Mutating an antibody Fv against an Hth domain-containing protein

The target was an Hth domain-containing protein from Halococcus thailandensis: MIPVTEERDDEGQYSSSWSEADFLEALREFDGVAGTRDVAERVGCSRKTAYRWLTDLAEKNEIDQRTAGRELIWLLAEDG

The starting Fv, numbered sequentially along each chain, was: VH: QVQLQQSGPDVVRPGVSVKISCKGSGYDLLDVSMHWVKQSHAKSLEWIGVIFAQIGKLKYNQKFKGKAAITVDKSSSTAYLELARLTSEDSAIYYCASFDFYEDRDYWGQGTSVTVSS VL: DIVLTQSPATLSVTPGDSVSLSCRASQTVGKNLHWYQQKSHESPRLLIKYASERASGIPSRFSGSGSGTDFTLSINSVETEDFGMYFCQQDYQTPSTFGAGTKLELK

All structures and outcomes here were computed, and none was confirmed by experiment.

Mutant 1. Heavy-chain Q54Y, I55F and F99L greatly weakened the predicted association relative to the starting design, the first baseline. Gln54 had only grazed the target, while Ile55 rested against target Gln65 and Phe99 against target Arg70. The mutant could not be placed reliably, so neither the two added rings nor the removed one could be singled out.

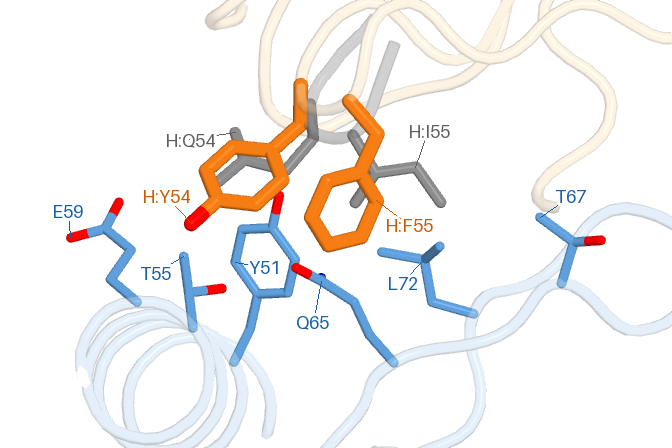
Heavy-chain I55F and Q54Y, overlaid on the earlier pose near target Tyr51, Glu59 and Gln65, with old side chains gray, new ones orange and target residues blue. Each close-up shows one of several predicted models, with close polar atoms joined by dashes; the text follows the consensus of the predictions, so the two can differ.

Mutant 2. The combination of heavy-chain F52L and D104K with light-chain Y50F was predicted to perform far worse than the baseline. Phe52 had covered target Thr67, Arg70, Glu71 and Leu72, Asp104 had formed salt bridges with target Arg37 and Arg47, and Tyr50 had hydrogen-bonded to target Glu71. No dependable pose emerged, but reduced packing, a positive charge beside two arginines and a missing hydroxyl were all plausible costs.

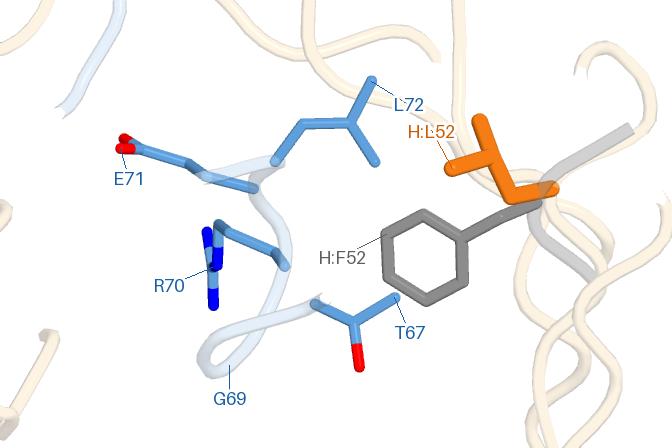
Heavy-chain F52L, overlaid on the earlier pose near target Thr67, Arg70, Glu71 and Leu72.

Mutant 3. With heavy-chain I55Y and F99D and light-chain D91N, modelled binding appeared sharply diminished. Target Arg70 had lain against Phe99 and formed a salt bridge with Asp91. The new arrangement was uncertain, but an acid at position 99 may have been a poor substitute for that pairing of ring and charge.

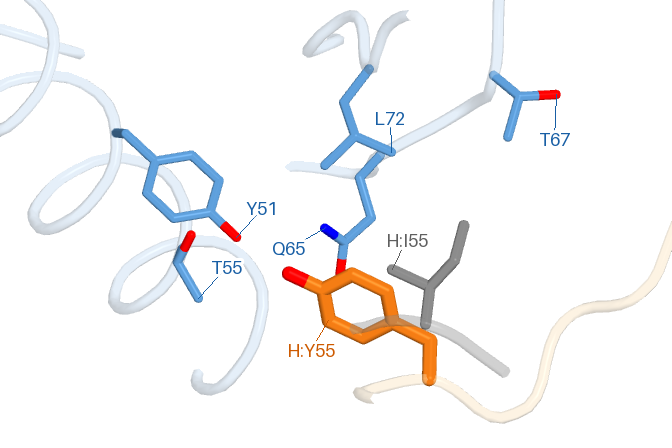
Heavy-chain I55Y, overlaid on the earlier pose near target Gln65 and Thr67.

Mutant 4. Heavy-chain F52K and Y102R with light-chain D91N left the predicted association much weaker. Tyr102 had contacted target Arg47, Lys48 and Tyr51. Adding two positive charges and removing a negative one probably suited this basic surface badly, although no trustworthy structure was available to show it.

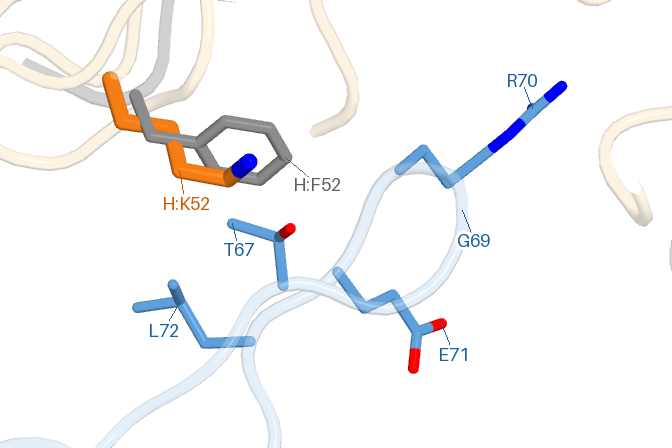
Heavy-chain F52K, overlaid on the earlier pose near target Thr67, Arg70 and Glu71.

Mutant 5. The light-chain Y50M and D91E mutant fared far worse than the baseline in the prediction. Methionine lacked the hydroxyl that had bonded to target Glu71, while glutamate kept the charge facing target Arg70 but lengthened the side chain. Without a settled pose, either could have been responsible.

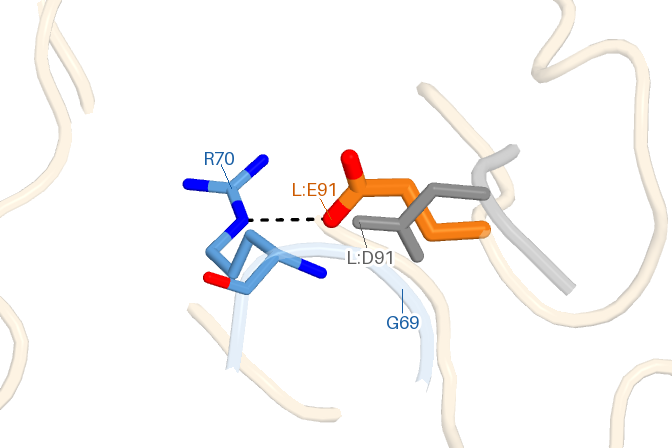
Light-chain D91E beside target Gly69 and Arg70.

Mutant 6. In the presence of heavy-chain F99L and light-chain K49S, computed binding fell steeply. Lys49 had sat near the similarly charged target Arg37, so removing it might have been expected to help. Suspicion therefore fell on the loss of the Phe99 ring from target Arg70, though the new contacts were unresolved.

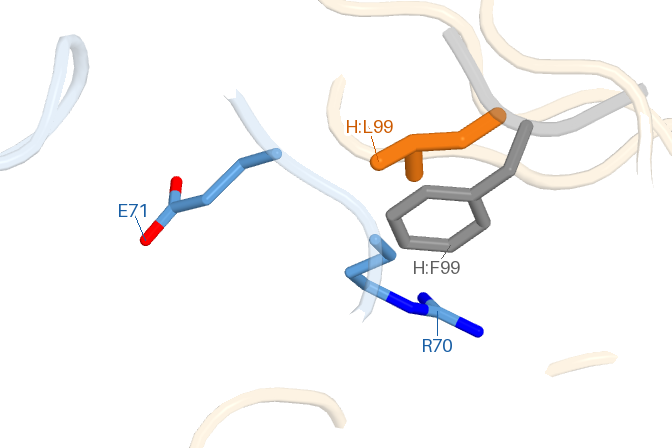
Heavy-chain F99L beside target Arg70 and Glu71.

Mutant 7. Heavy-chain Y102E alone greatly weakened the predicted association. Tyr102 had lain against target Arg47, Lys48 and Tyr51, with a backbone hydrogen bond to Arg47. Glutamate looked compatible with those basic neighbours, yet gave no reliable pose, and the contacts did not explain why.

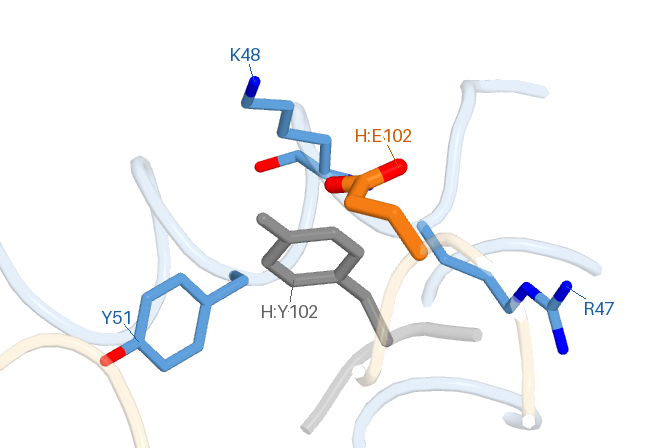
Heavy-chain Y102E, overlaid on the earlier pose near target Arg47, Lys48 and Tyr51.

Mutant 8. The heavy-chain Q54Y, F101Q and Y102E mutant was computed to perform far below the baseline. Phe101 had nestled against target Tyr51, Glu71 and Leu72, packing that polar glutamine would probably reproduce poorly. However, the pose was uncertain, and Y102E had already caused a large loss by itself.

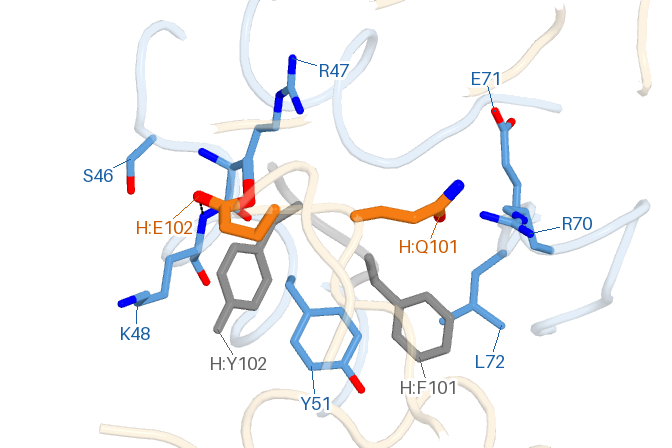
Heavy-chain F101Q and Y102E near target Arg47, Lys48, Tyr51 and Leu72.

Mutant 9. With heavy-chain L30A, F52W and F99V, predicted binding appeared much reduced. Leu30 had bonded to target Tyr51 through its backbone, which alanine could also do. The size changes at positions 52 and 99, both against target Arg70, were likelier causes, though the complex could not be modelled with confidence.

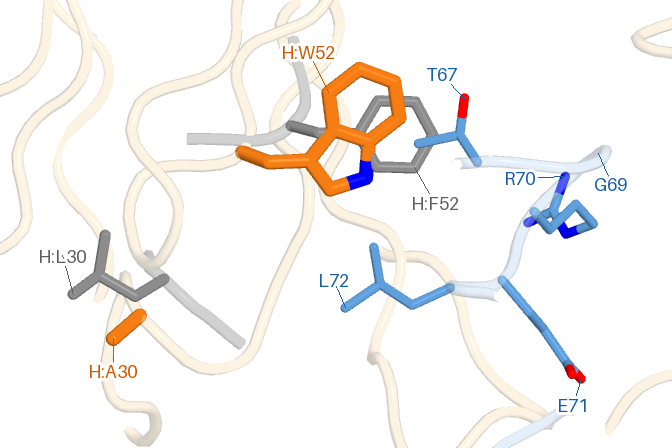
Heavy-chain F52W and L30A, with target Thr67, Arg70, Glu71 and Leu72.

Mutant 10. Heavy-chain I55L and K59H severely weakened the modelled association. Ile55 had touched target Gln65, and Lys59 had hydrogen-bonded to target Thr67. Leucine's different branching or histidine's shorter reach may have mattered, but no clear pose distinguished them.

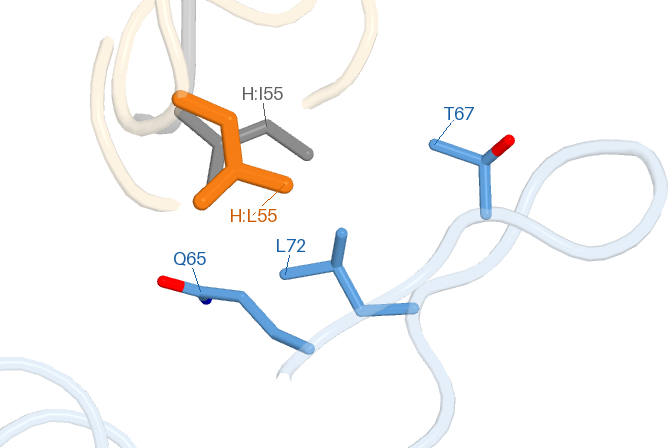
Heavy-chain I55L, overlaid on the earlier pose near target Gln65, Thr67 and Leu72.

Mutant 11. The heavy-chain Q54R mutant was predicted to perform better than the baseline, which was still the starting design. Glutamine had merely brushed target Tyr51, Thr55, Glu59 and Gln65, whereas arginine hydrogen-bonded to Tyr51 and formed a salt bridge with Glu59. Its length and charge apparently put an underused position to work, although heavy-chain Tyr102 lost its packing against target Arg47. This mutant became the baseline.

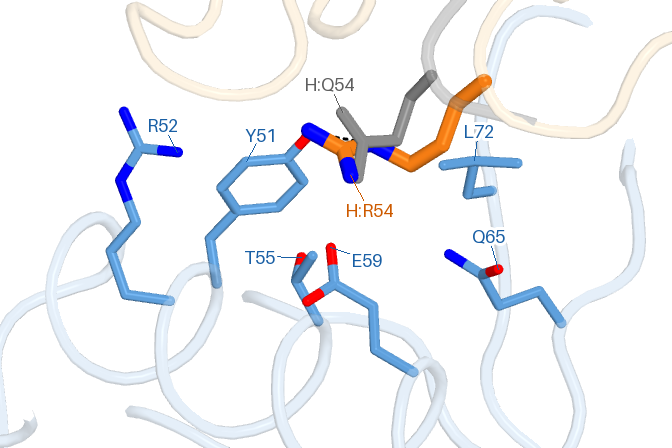
Heavy-chain Q54R near target Tyr51, Thr55 and Glu59.

Mutant 12. In the presence of heavy-chain F99R, modelled binding dropped sharply. In the current baseline, Phe99 lay against target Arg70 and Glu71. The mutant had no convincing pose, but replacing a hydrophobic ring with a positive charge probably both spoiled the packing and repelled Arg70.

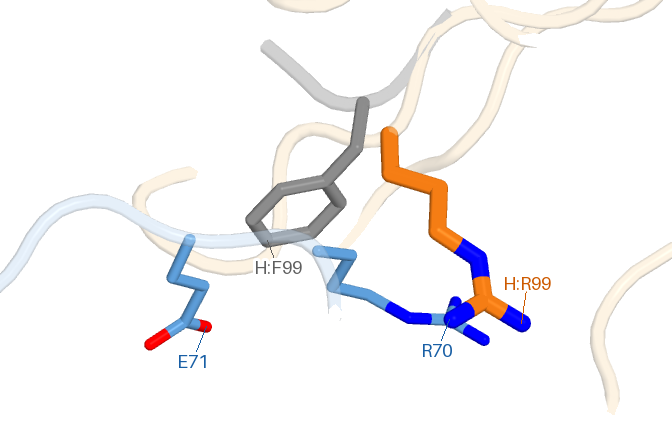
Heavy-chain F99R, overlaid on the earlier pose near target Arg70 and Glu71.

Mutant 13. Heavy-chain D31S and I55P with light-chain D91H greatly weakened the computed association. These positions had supplied, respectively, a hydrogen bond to target Tyr51, packing against target Gln65 and the salt bridge to target Arg70. Any of these might have suffered, and proline could also have distorted its loop, but the new geometry was undetermined.

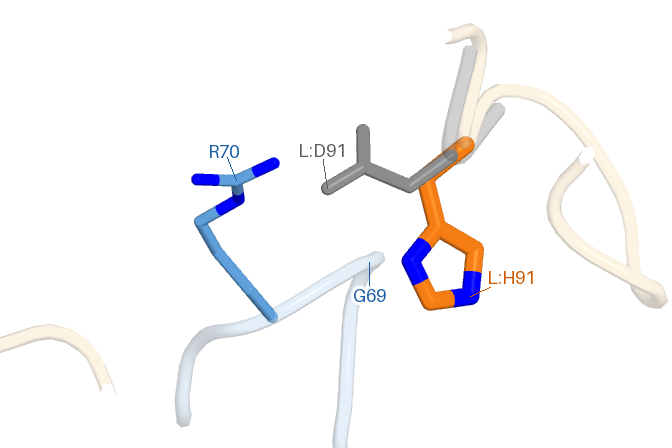
Light-chain D91H, overlaid on the earlier pose near target Gly69 and Arg70.

Mutant 14. The heavy-chain G56N, E103D and D104G mutant outperformed the baseline in the prediction. Position 56 made no lasting contact before or after. Glu103 and Asp104 gave up salt bridges to target Lys48 and Arg47, respectively, and their replacements only skimmed Arg47. In exchange, the backbone of heavy-chain Phe101 bonded to Arg47, and two like-charge pairings disappeared: Asp104 with target Glu71, and light-chain Lys49 with target Arg37. These gains may have outweighed the lost bridges, though no single mutation could be credited. All three were carried forward.

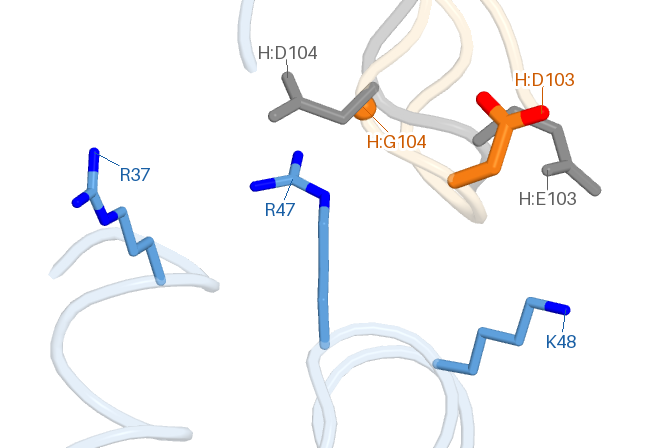
Heavy-chain D104G and E103D near target Arg37, Arg47 and Lys48.

Mutant 15. With heavy-chain K57E and Y102G, predicted binding appeared enhanced. Lys57 had scarcely reached target Thr67, whereas glutamate lay against it and hydrogen-bonded to it. Position 102 traded packing against target Lys48 and Tyr51, plus a hydrogen bond to target Arg52, for a backbone-to-backbone bond with Lys48, perhaps permitted by glycine's flexibility. Heavy-chain Phe52 also lost its packing against target Leu72. The tyrosine was thus dispensable in this setting, although either mutation could have driven the gain. Both joined the baseline.

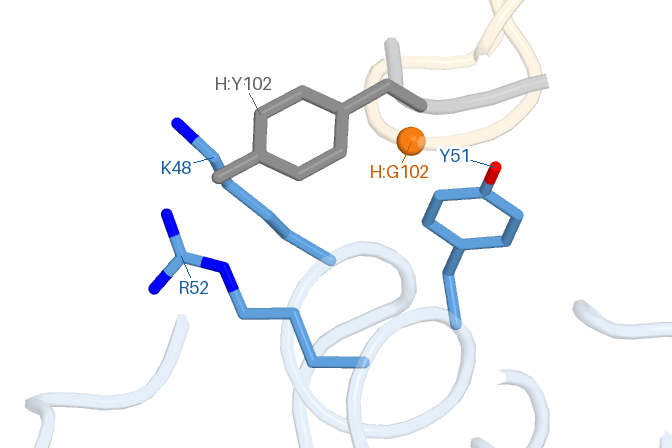
Heavy-chain Y102G near target Lys48, Tyr51 and Arg52.

Mutant 16. Heavy-chain F52S with light-chain H34Q made the predicted association far weaker. Serine hardly touched target Thr67, where phenylalanine had covered Thr67, Arg70 and Glu71. Gln34 stayed against Arg70 but lacked histidine's hydrogen bond. Heavy-chain Ser33 and His35 also lost contacts with Arg70, and heavy-chain Lys59 its bond to Thr67. This suggested a wider loosening that new contacts from heavy-chain Phe101 and Gly102 could not offset.

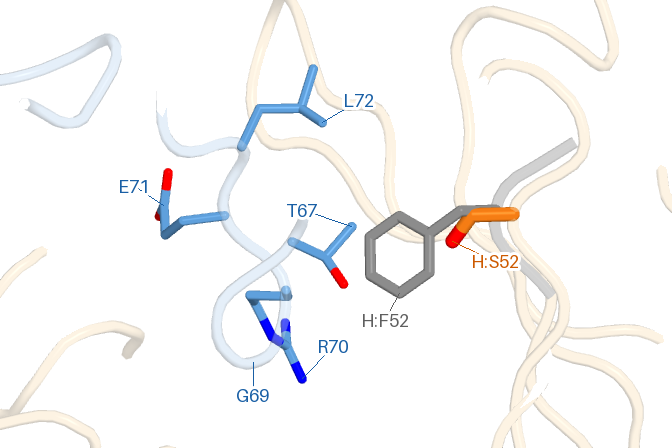
Heavy-chain F52S near target Thr67, Arg70 and Glu71.

Mutant 17. The heavy-chain H35N and R54L mutant was predicted to perform worse than the baseline. Asn35 lost histidine's contact with target Arg70, while Leu54 gave up the bonds to target Tyr51 and Glu59 and only grazed target Gln65 and Leu72. Given the earlier gain from Q54R alone, losing the arginine probably contributed.

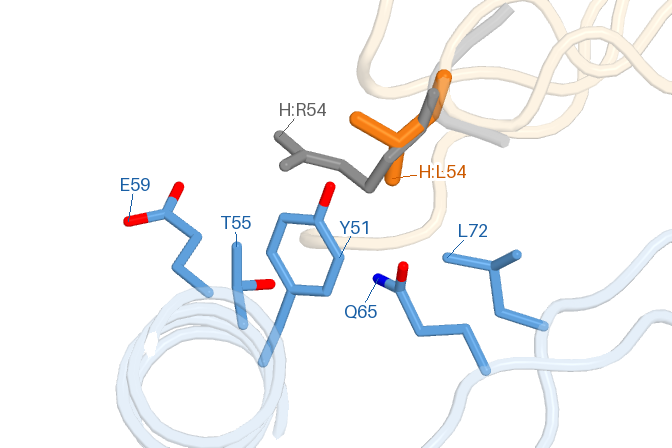
Heavy-chain R54L near target Tyr51, Glu59, Gln65 and Leu72.

Mutant 18. In the presence of heavy-chain H35E, computed binding appeared essentially unaffected. Histidine had rested against target Arg70, whereas glutamate made only glancing contact and no salt bridge, and light-chain His34 lost its hydrogen bond to Arg70. General charge attraction may have compensated. The baseline was retained.

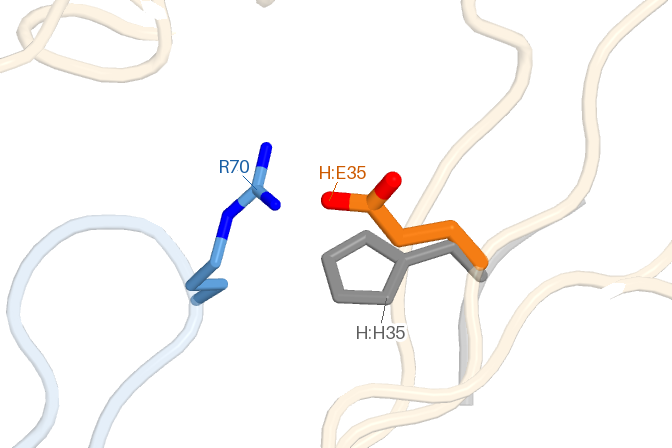
Heavy-chain H35E beside target Arg70.

The best design was mutant 15, carrying heavy-chain Q54R, G56N, K57E, Y102G, E103D and D104G. Its interface was modelled with confidence, and its predicted binding was far better than that of the starting design.

Its sequence was: VH: QVQLQQSGPDVVRPGVSVKISCKGSGYDLLDVSMHWVKQSHAKSLEWIGVIFARINELKYNQKFKGKAAITVDKSSSTAYLELARLTSEDSAIYYCASFDFGDGRDYWGQGTSVTVSS VL: DIVLTQSPATLSVTPGDSVSLSCRASQTVGKNLHWYQQKSHESPRLLIKYASERASGIPSRFSGSGSGTDFTLSINSVETEDFGMYFCQQDYQTPSTFGAGTKLELK

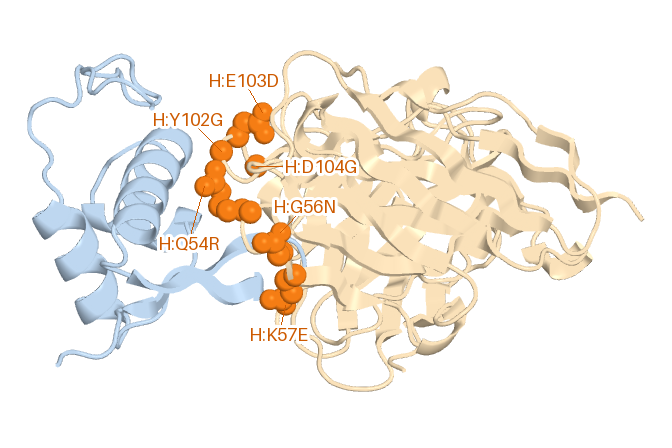
The final complex, with the target pale blue, the binder pale orange and side chains that differ from the start as orange spheres.

Overall, the predictions favored a binder that enclosed the target's loop residue Arg70 with aromatic rings at heavy-chain 52 and 99, an aspartate at light-chain 91, and hydrogen bonds from heavy-chain Ser33 and light-chain His34, Tyr36 and Gln89. Around this core, heavy-chain Asp31 and Phe101 held target Tyr51, heavy-chain Ile55 met target Gln65, and light-chain Tyr50 and Glu53 engaged target Glu71 and Arg37, respectively.

The clearest single gain came from a long, positive side chain at heavy-chain 54, reaching target Tyr51 and Glu59. In combined mutants, the predictions also favored heavy-chain Glu57 joining Lys59 at target Thr67, and glycines at heavy-chain 102 and 104, in a loop whose backbone bonded to target Arg47 and Lys48. They disfavored arginine at heavy-chain 99, glutamate at heavy-chain 102, and every combination that replaced heavy-chain Phe52, Ile55 or Phe99, or light-chain Tyr50 or Asp91. Simply placing an acid near the target's basic residues was not enough to improve predicted binding.